Client: Which surface does the binder cover on my target, a bacterial winged helix-turn-helix domain-containing protein?

Target: PRPSEDEKEIIRIGQLEVNQLEHKVSVGGSEVVLTLKEYELLRKFLQHPGIVFSRDKLLNDIWGYEFSGETRTVDVHIRTLRQKLGEAGELIETIRGVGYRMAAVK

Starting binder: QSEEEIFEIFKFVVEQAKYYLSSDEDLSDNEEFQNVAVKLADLAQRYKNSEKFIDYLKKNLNERQLRFVKALAQ

In silico complex, binder last:
Amino acid sequence: PRPSEDEKEIIRIGQLEVNQLEHKVSVGGSEVVLTLKEYELLRKFLQHPGIVFSRDKLLNDIWGYEFSGETRTVDVHIRTLRQKLGEAGELIETIRGVGYRMAAVK
Amino acid sequence: QSEEEIFEIFKFVVEQAKYYLSSDEDLSDNEEFQNVAVKLADLAQRYKNSEKFIDYLKKNLNERQLRFVKALAQ
Repeated sequence: PRPSEDEKEIIRIGQLEVNQLEHKVSVGGSEVVLTLKEYELLRKFLQHPGIVFSRDKLLNDIWGYEFSGETRTVDVHIRTLRQKLGEAGELIETIRGVGYRMAAVK
Repeated sequence: QSEEEIFEIFKFVVEQAKYYLSSDEDLSDNEEFQNVAVKLADLAQRYKNSEKFIDYLKKNLNERQLRFVKALAQ
């Protein structure tokens, strides 16, 4: 497959579905409205299943260096993202003392 | 539901968050802080363009706390 086909328009993991062109997220067929930062977090996780990202890494990659030192906002966004994803939120795993990751699926 | 009532709730939530934000400790497992922070995020996002809400934050939070709330509003 070509790189464009590897950049899938729609990513599915369990009941979670993300349409990257439309910036639409759904769980079990029902649309979930995310803020821009919640969406960017989710997309970063989906692009790197199984990879643990530190809070500093997530803050810098998603919010930018101007927010350095305020990593606790990452924790809050993970919580709101998990809440909005419902049962699919369990796919986002907390690795205590290290950061967060999307569970790898087979 | 009036903006005045919401503003009083906002001020209360900000003061609760300030209590926790006075230190650098890891609060990811602190359920009380997380619940307060989720409420703050909702209000900050809805009122991010309100001069009244912004002015309160600027007068009552230090620079680091302001960065925290600003990041929550995004």

Consultant: Mainly the target helix carrying R72, T73, V76 and R79, plus the preceding loop and nearby W63. Structures are computed, and every verdict on binding is a prediction too, with nothing measured.

Client: In the first round, how do D to E at position 29 and A to G at position 71 affect recognition of the target?

Consultant: Predicted recognition improves, making this the current lead. Binder residue 29 still only grazes target R96. Glycine keeps the backbone hydrogen bond to target W63 but gives up alanine's packing on F67 and T73. These contacts don't explain the gain, and neither mutation can take sole credit.

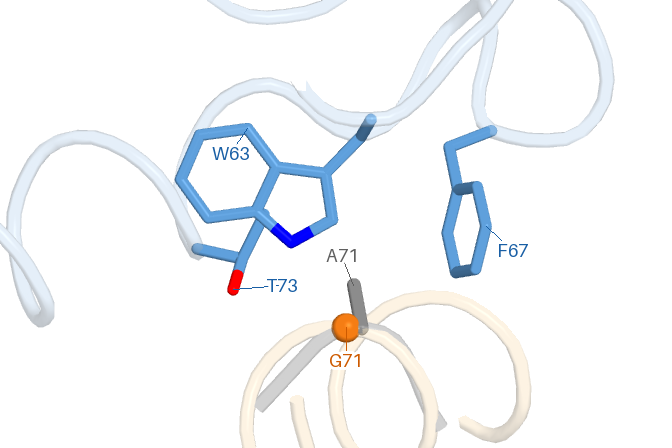
A to G at position 71 beside target W63, F67 and T73, with old side chains gray, new ones orange and target residues blue. Only one of the repeated predictions is pictured each time, with dashes for its possible hydrogen bonds; the text goes by what most predictions agree on, which may be fewer bonds.

Client: How would Q to N at position 45 change the interaction?

Consultant: It would weaken it sharply, by prediction, leaving no reliable placement for the binder. Glutamine only brushes target T35, too little to explain why a shorter amide costs so much.

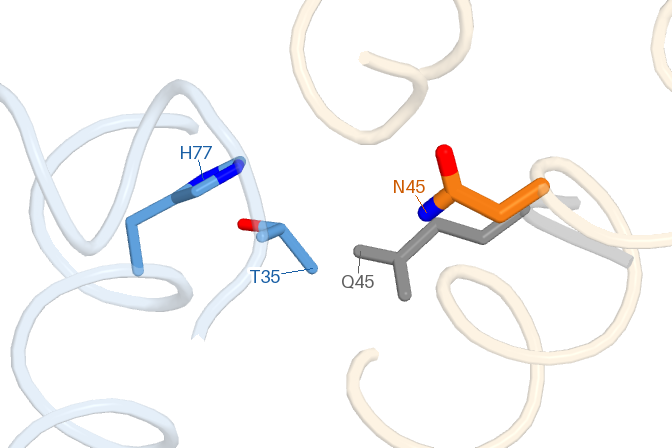
Q to N at position 45, with target T35 and H77.

Client: Does binding get worse or better with L to H at position 21 and L to Y at position 27?

Consultant: Much worse, the prediction says, and the docking becomes uncertain. Binder L21 rests against target R72, which L27 skims. Leucine may suit arginine's hydrocarbon stem better than these more polar rings do.

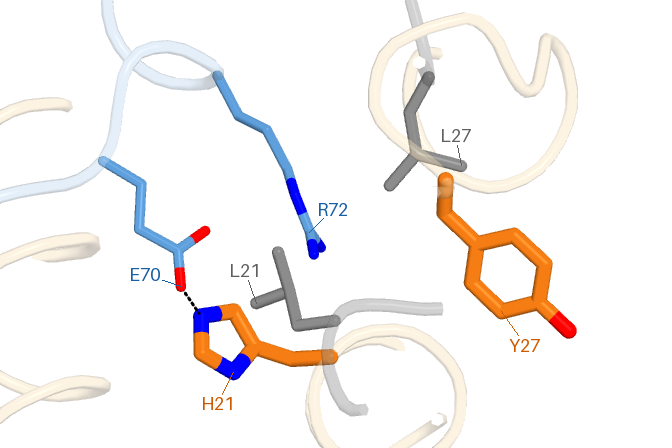
L to H at position 21 and L to Y at position 27, with target E70 and R72.

Client: If we make F to N at position 68 and L to T at position 72, do we lose affinity?

Consultant: Yes, predicted affinity falls steeply, and no dependable complex emerges. In the binder's fourth helix, F68 lies against target E70, R72, T73 and V76, and L72 against T73 and V76. Smaller polar side chains probably leave that patch poorly covered.

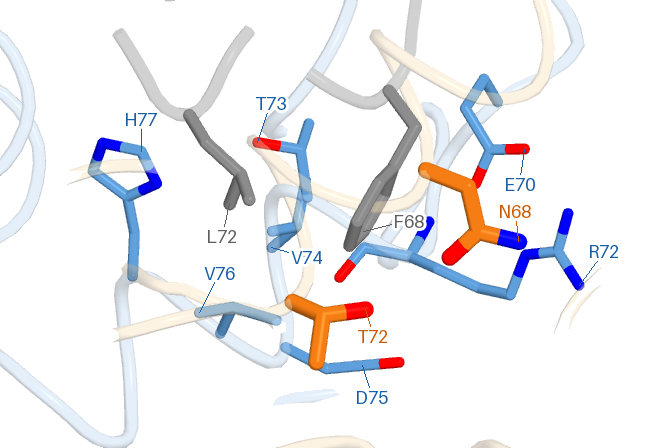
F to N at position 68 and L to T at position 72, overlaid on the earlier pose, with target E70, R72, T73 and V76.

Client: Could you help me understand the effect of L to F at position 21 and E to L at position 25?

Consultant: Predicted recognition suffers badly, with no settled binding arrangement. Binder L21 leans on target R72, while loop residue E25 hardly reaches it. A bulkier ring or the lost negative charge could be responsible.

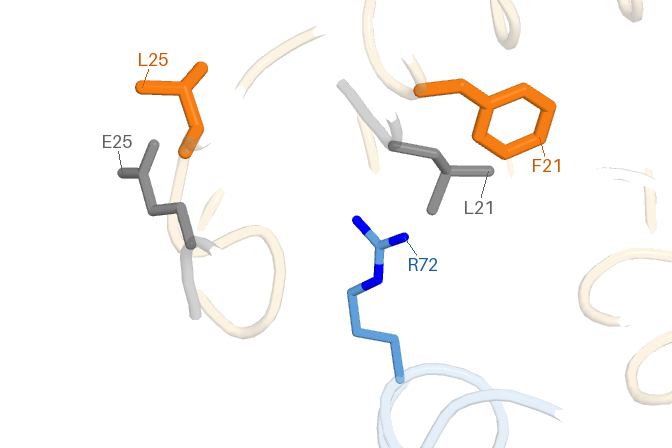
L to F at position 21 and E to L at position 25, with target R72.

Client: How would R to K at position 64 change the interaction?

Consultant: It is expected to weaken it. Lysine keeps the salt bridge to target E70, but loses arginine's packing there and its hydrogen bond to the G69 backbone. Although other contacts shift too, charge alone seems insufficient: arginine's broad guanidinium group can serve several partners at once.

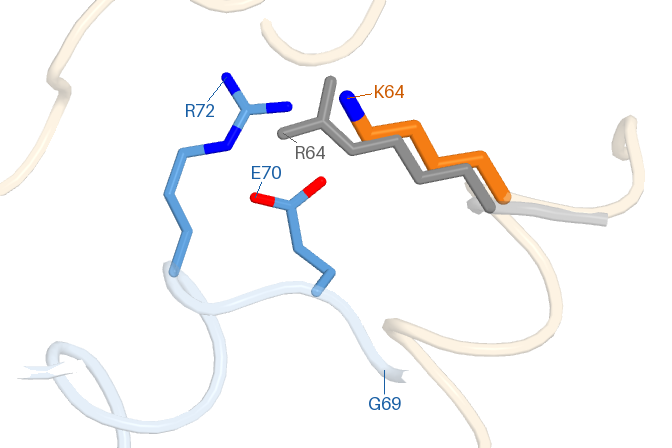
R to K at position 64, with target G69, E70 and R72.

Client: Is binding worse or better with Q to T at position 45 and Q to Y at position 74?

Consultant: Worse, most likely, going by the prediction. Threonine loses the light touch on target T35. At the binder's tip, tyrosine trades a backbone hydrogen bond to T35 and packing on K37 for a backbone bond to K37. Binder R64 also loses its bond to target G69, so the cost may be spread out.

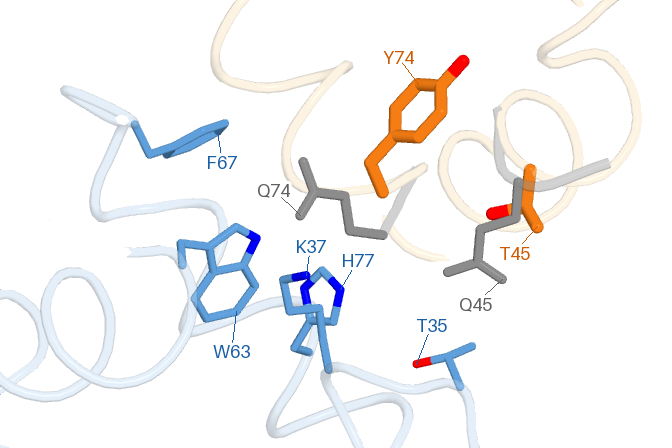
Q to T at position 45 and Q to Y at position 74, with target T35, K37, W63 and F67.

Client: If we make G to E at position 71, do we lose affinity?

Consultant: Yes, computed affinity drops heavily, and the binder's position is unresolved. Glycine lies close enough for a backbone hydrogen bond to target W63. Alanine also fits here, so a long, charged side chain probably lacks room.

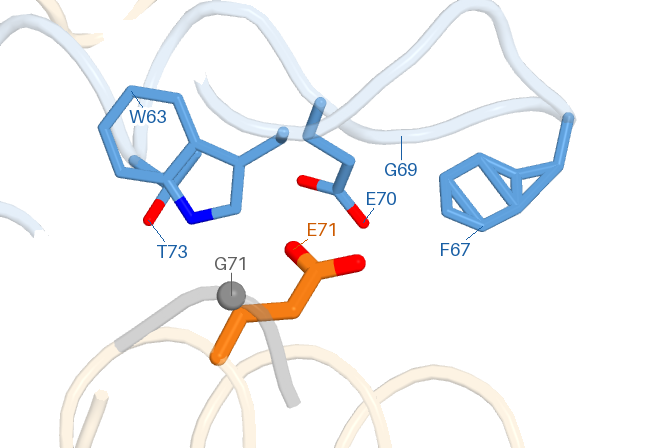
G to E at position 71, with target W63, F67, E70 and T73.

Client: What does A to L at position 41 do for recognition?

Consultant: Predicted recognition improves, and this becomes the current lead. Alanine, in the binder's second helix, makes no lasting contact, whereas leucine reaches target H77. The larger nonpolar group plausibly fills a gap against that ring. Binder Q74 also picks up packing on target F67.

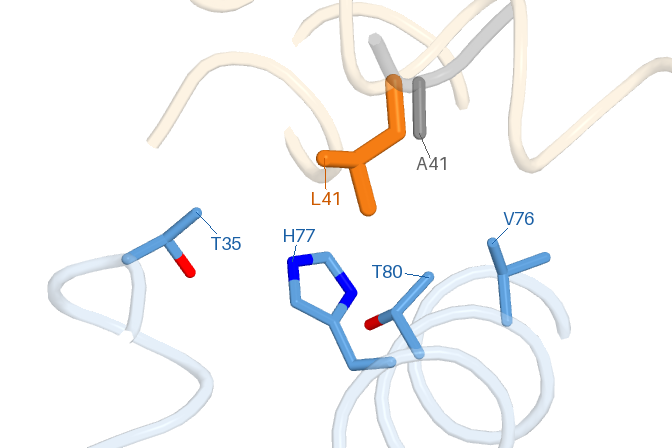
A to L at position 41, with target V76, H77 and T80.

Client: How would L to M at position 27 and R to N at position 64 change the interaction?

Consultant: They would greatly weaken it, in the model, leaving no trustworthy pose. Binder L27 now nestles against target R72, and R64 engages G69 and E70. Short, neutral asparagine cannot form the salt bridge, a plausible cause, though methionine may contribute.

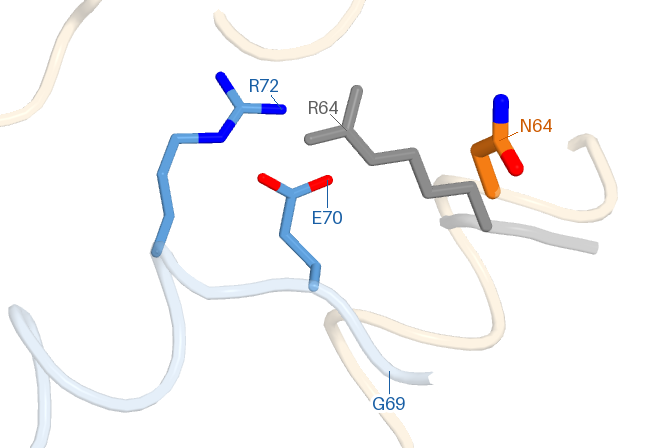
R to N at position 64, with target G69, E70 and R72.

Client: Does binding get worse or better with F to L at position 68 and K to Y at position 70?

Consultant: Far worse, as predicted, with the docking in doubt. Binder K70 lies against target F67, and binder F68 spans the patch from E70 to V76. Leucine keeps the greasiness but lacks the flat ring, which may matter, though tyrosine's bulk could too.

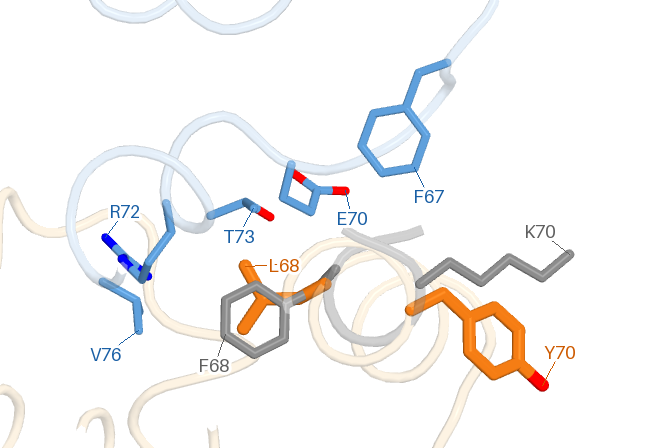
F to L at position 68 and K to Y at position 70, with target F67, E70, R72, T73 and V76.

Client: If we make S to T at position 23 and F to W at position 33, do we lose affinity?

Consultant: Yes, expected affinity plunges, and no clear pose survives. Binder S23 makes a backbone hydrogen bond with target R72, while F33 just grazes V76. Branching in the loop or a larger ring in the helix might distort the binder.

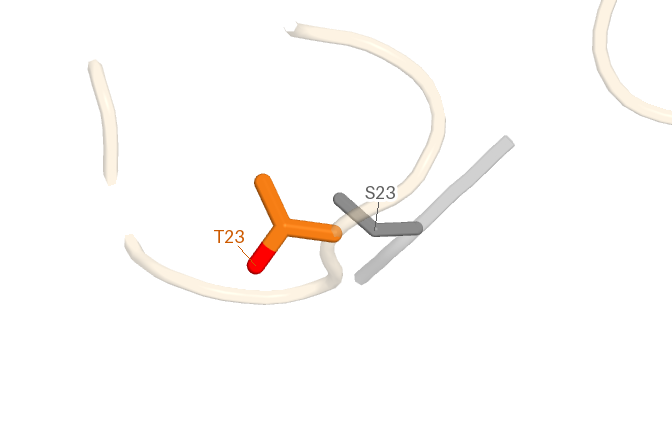
S to T at position 23, with no target residue near enough to draw.

Client: I wonder how V to L at position 13 and K to M at position 70 affect recognition.

Consultant: It improves in the prediction, and both mutations enter the current lead. Binder residue 13 has no stable target contact either way, and methionine touches target F67 less than lysine does. The contacts offer no explanation, though leucine's greater helix preference might help.

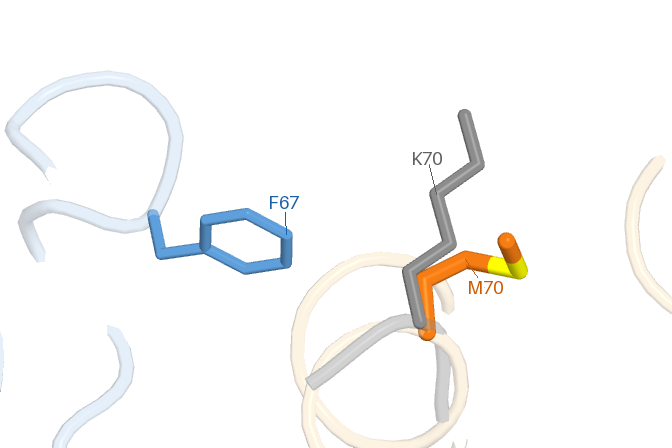
K to M at position 70, with target F67.

Client: How would L to A at position 41 change the interaction?

Consultant: The reversal is predicted to weaken it. Packing on target H77 disappears, as does binder Q45's packing on target T35. Binder L72 gains contact with target T73, apparently without compensating, which supports a real role for leucine at 41.

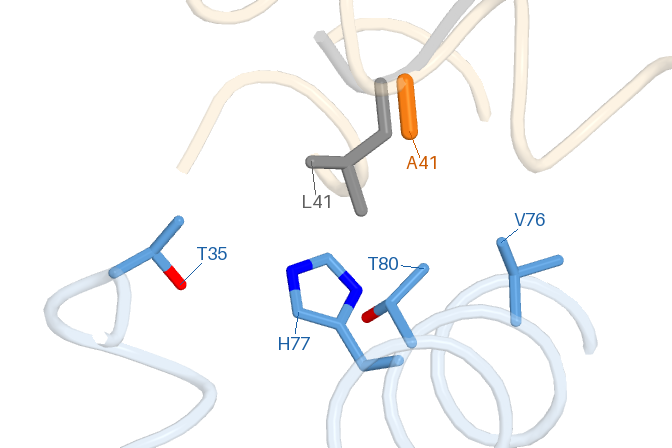
L to A at position 41, with target V76, H77 and T80.

Client: Is binding worse or better with F to R at position 68?

Consultant: Much worse, computationally, with no convincing complex. This mutation isolates the phenylalanine that covers target E70, R72, T73 and V76. Arginine probably cannot match the ring's packing, and would bring positive charge near target R72.

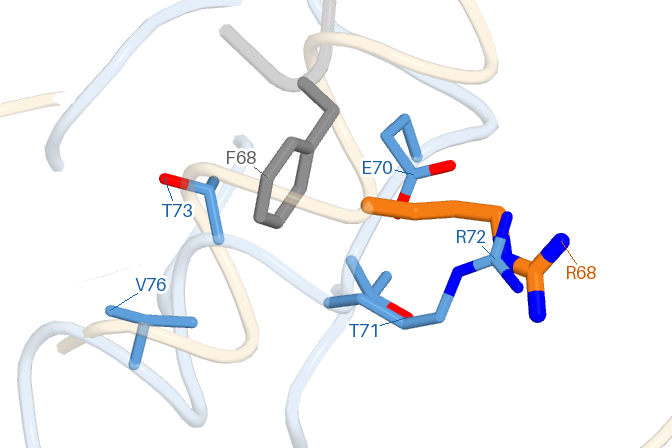
F to R at position 68, overlaid on the earlier pose, with target E70, R72, T73 and V76.

Client: If we make E to T at position 25 and V to E at position 38, do we lose affinity?

Consultant: No, predicted affinity is roughly kept, and the current lead stays. Binder residue 25 still skims target R72. Glutamate at 38 swaps valine's packing on target R79 for a salt bridge, keeps contact with T80 and hydrogen-bonds to Q83. The cost of shedding water may offset those new bonds.

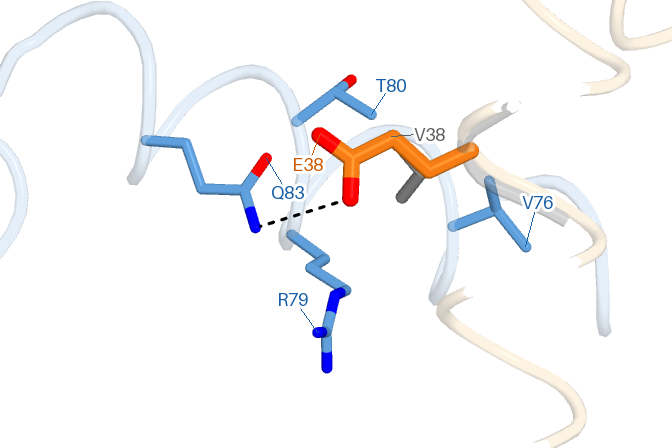
V to E at position 38, with target R79, T80 and Q83.

Client: What do L to K at position 21 and R to K at position 64 do to recognition?

Consultant: Predicted recognition suffers greatly. The lysines only brush target R72 and E70, respectively, replacing leucine's packing and arginine's salt bridge and hydrogen bond. Binder S23 loses its bond to R72, while A17 and Y20 gain backbone bonds there, suggesting a shifted binder, perhaps through repulsion between K21 and target R72.

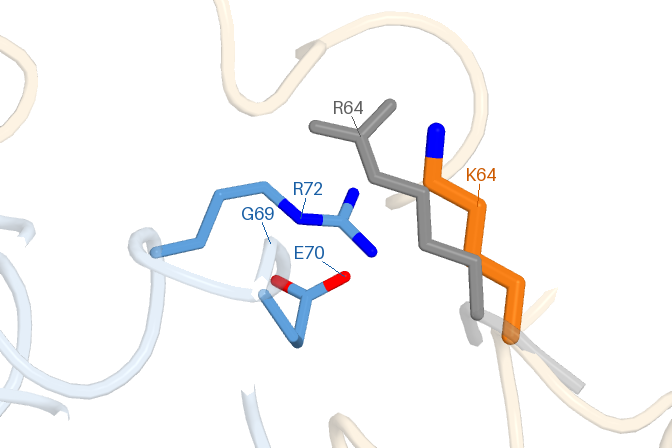
R to K at position 64, with target G69, E70 and R72.

Client: How would Y to F at position 20 and E to P at position 51 change the interaction?

Consultant: They likely wouldn't, according to the prediction, so the current lead stands. Phenylalanine loses only tyrosine's faint touch on target R72, and binder residue 51, in the third helix, has no lasting target contact either way.

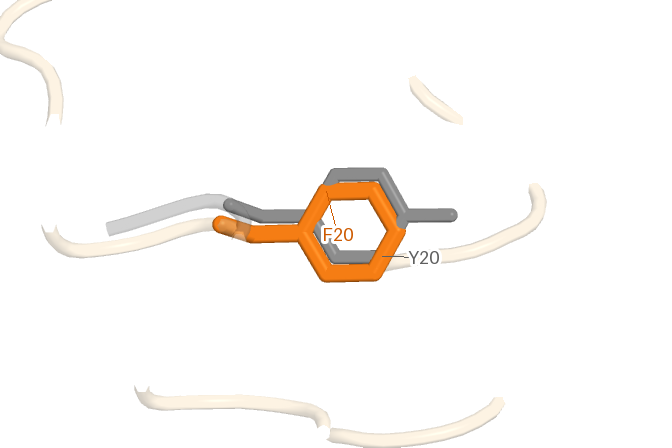
Y to F at position 20, with no target residue near enough to draw.

Client: Which design comes out best overall?

Consultant: The one carrying L13, E29, L41, M70 and G71. Its predicted binding is far better than the start's, with a confidently modelled interface in which binder E29 now forms a salt bridge with target R96.

Final binder: QSEEEIFEIFKFLVEQAKYYLSSDEDLSENEEFQNVAVKLLDLAQRYKNSEKFIDYLKKNLNERQLRFVMGLAQ

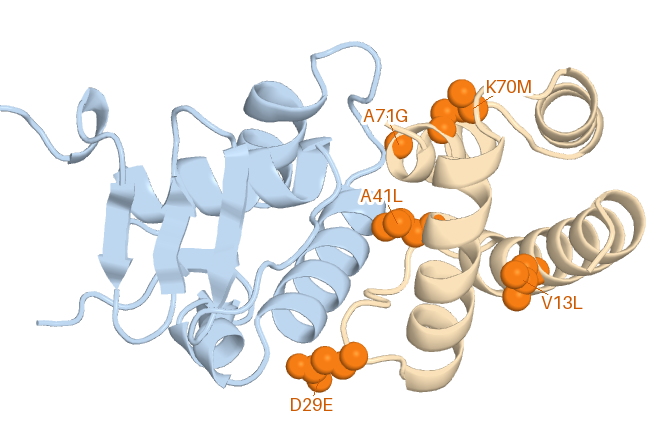
The final complex, with the target pale blue, the binder pale orange and side chains that differ from the start as orange spheres.

Client: So what does this target want from a binder?

Consultant: The predictions favor phenylalanine at binder position 68 over target E70, R72, T73 and V76, arginine at 64 for target G69 and E70, and leucine at 41 against target H77. They favor a tiny residue at 71 beside target W63, and glutamine at 45 near target T35. Binder leucines 21 and 27 against target R72, and 72 against V76, look worth keeping, though each is only changed alongside another mutation.

Acidic binder residues 29 and 31 complement target R96 and R79, while position 38 appears to accept valine or glutamate. The predictions argue against replacing the ring at 68, shortening 41, 45 or 64, putting a long charged side chain at 71, or adding positive charge beside target R72.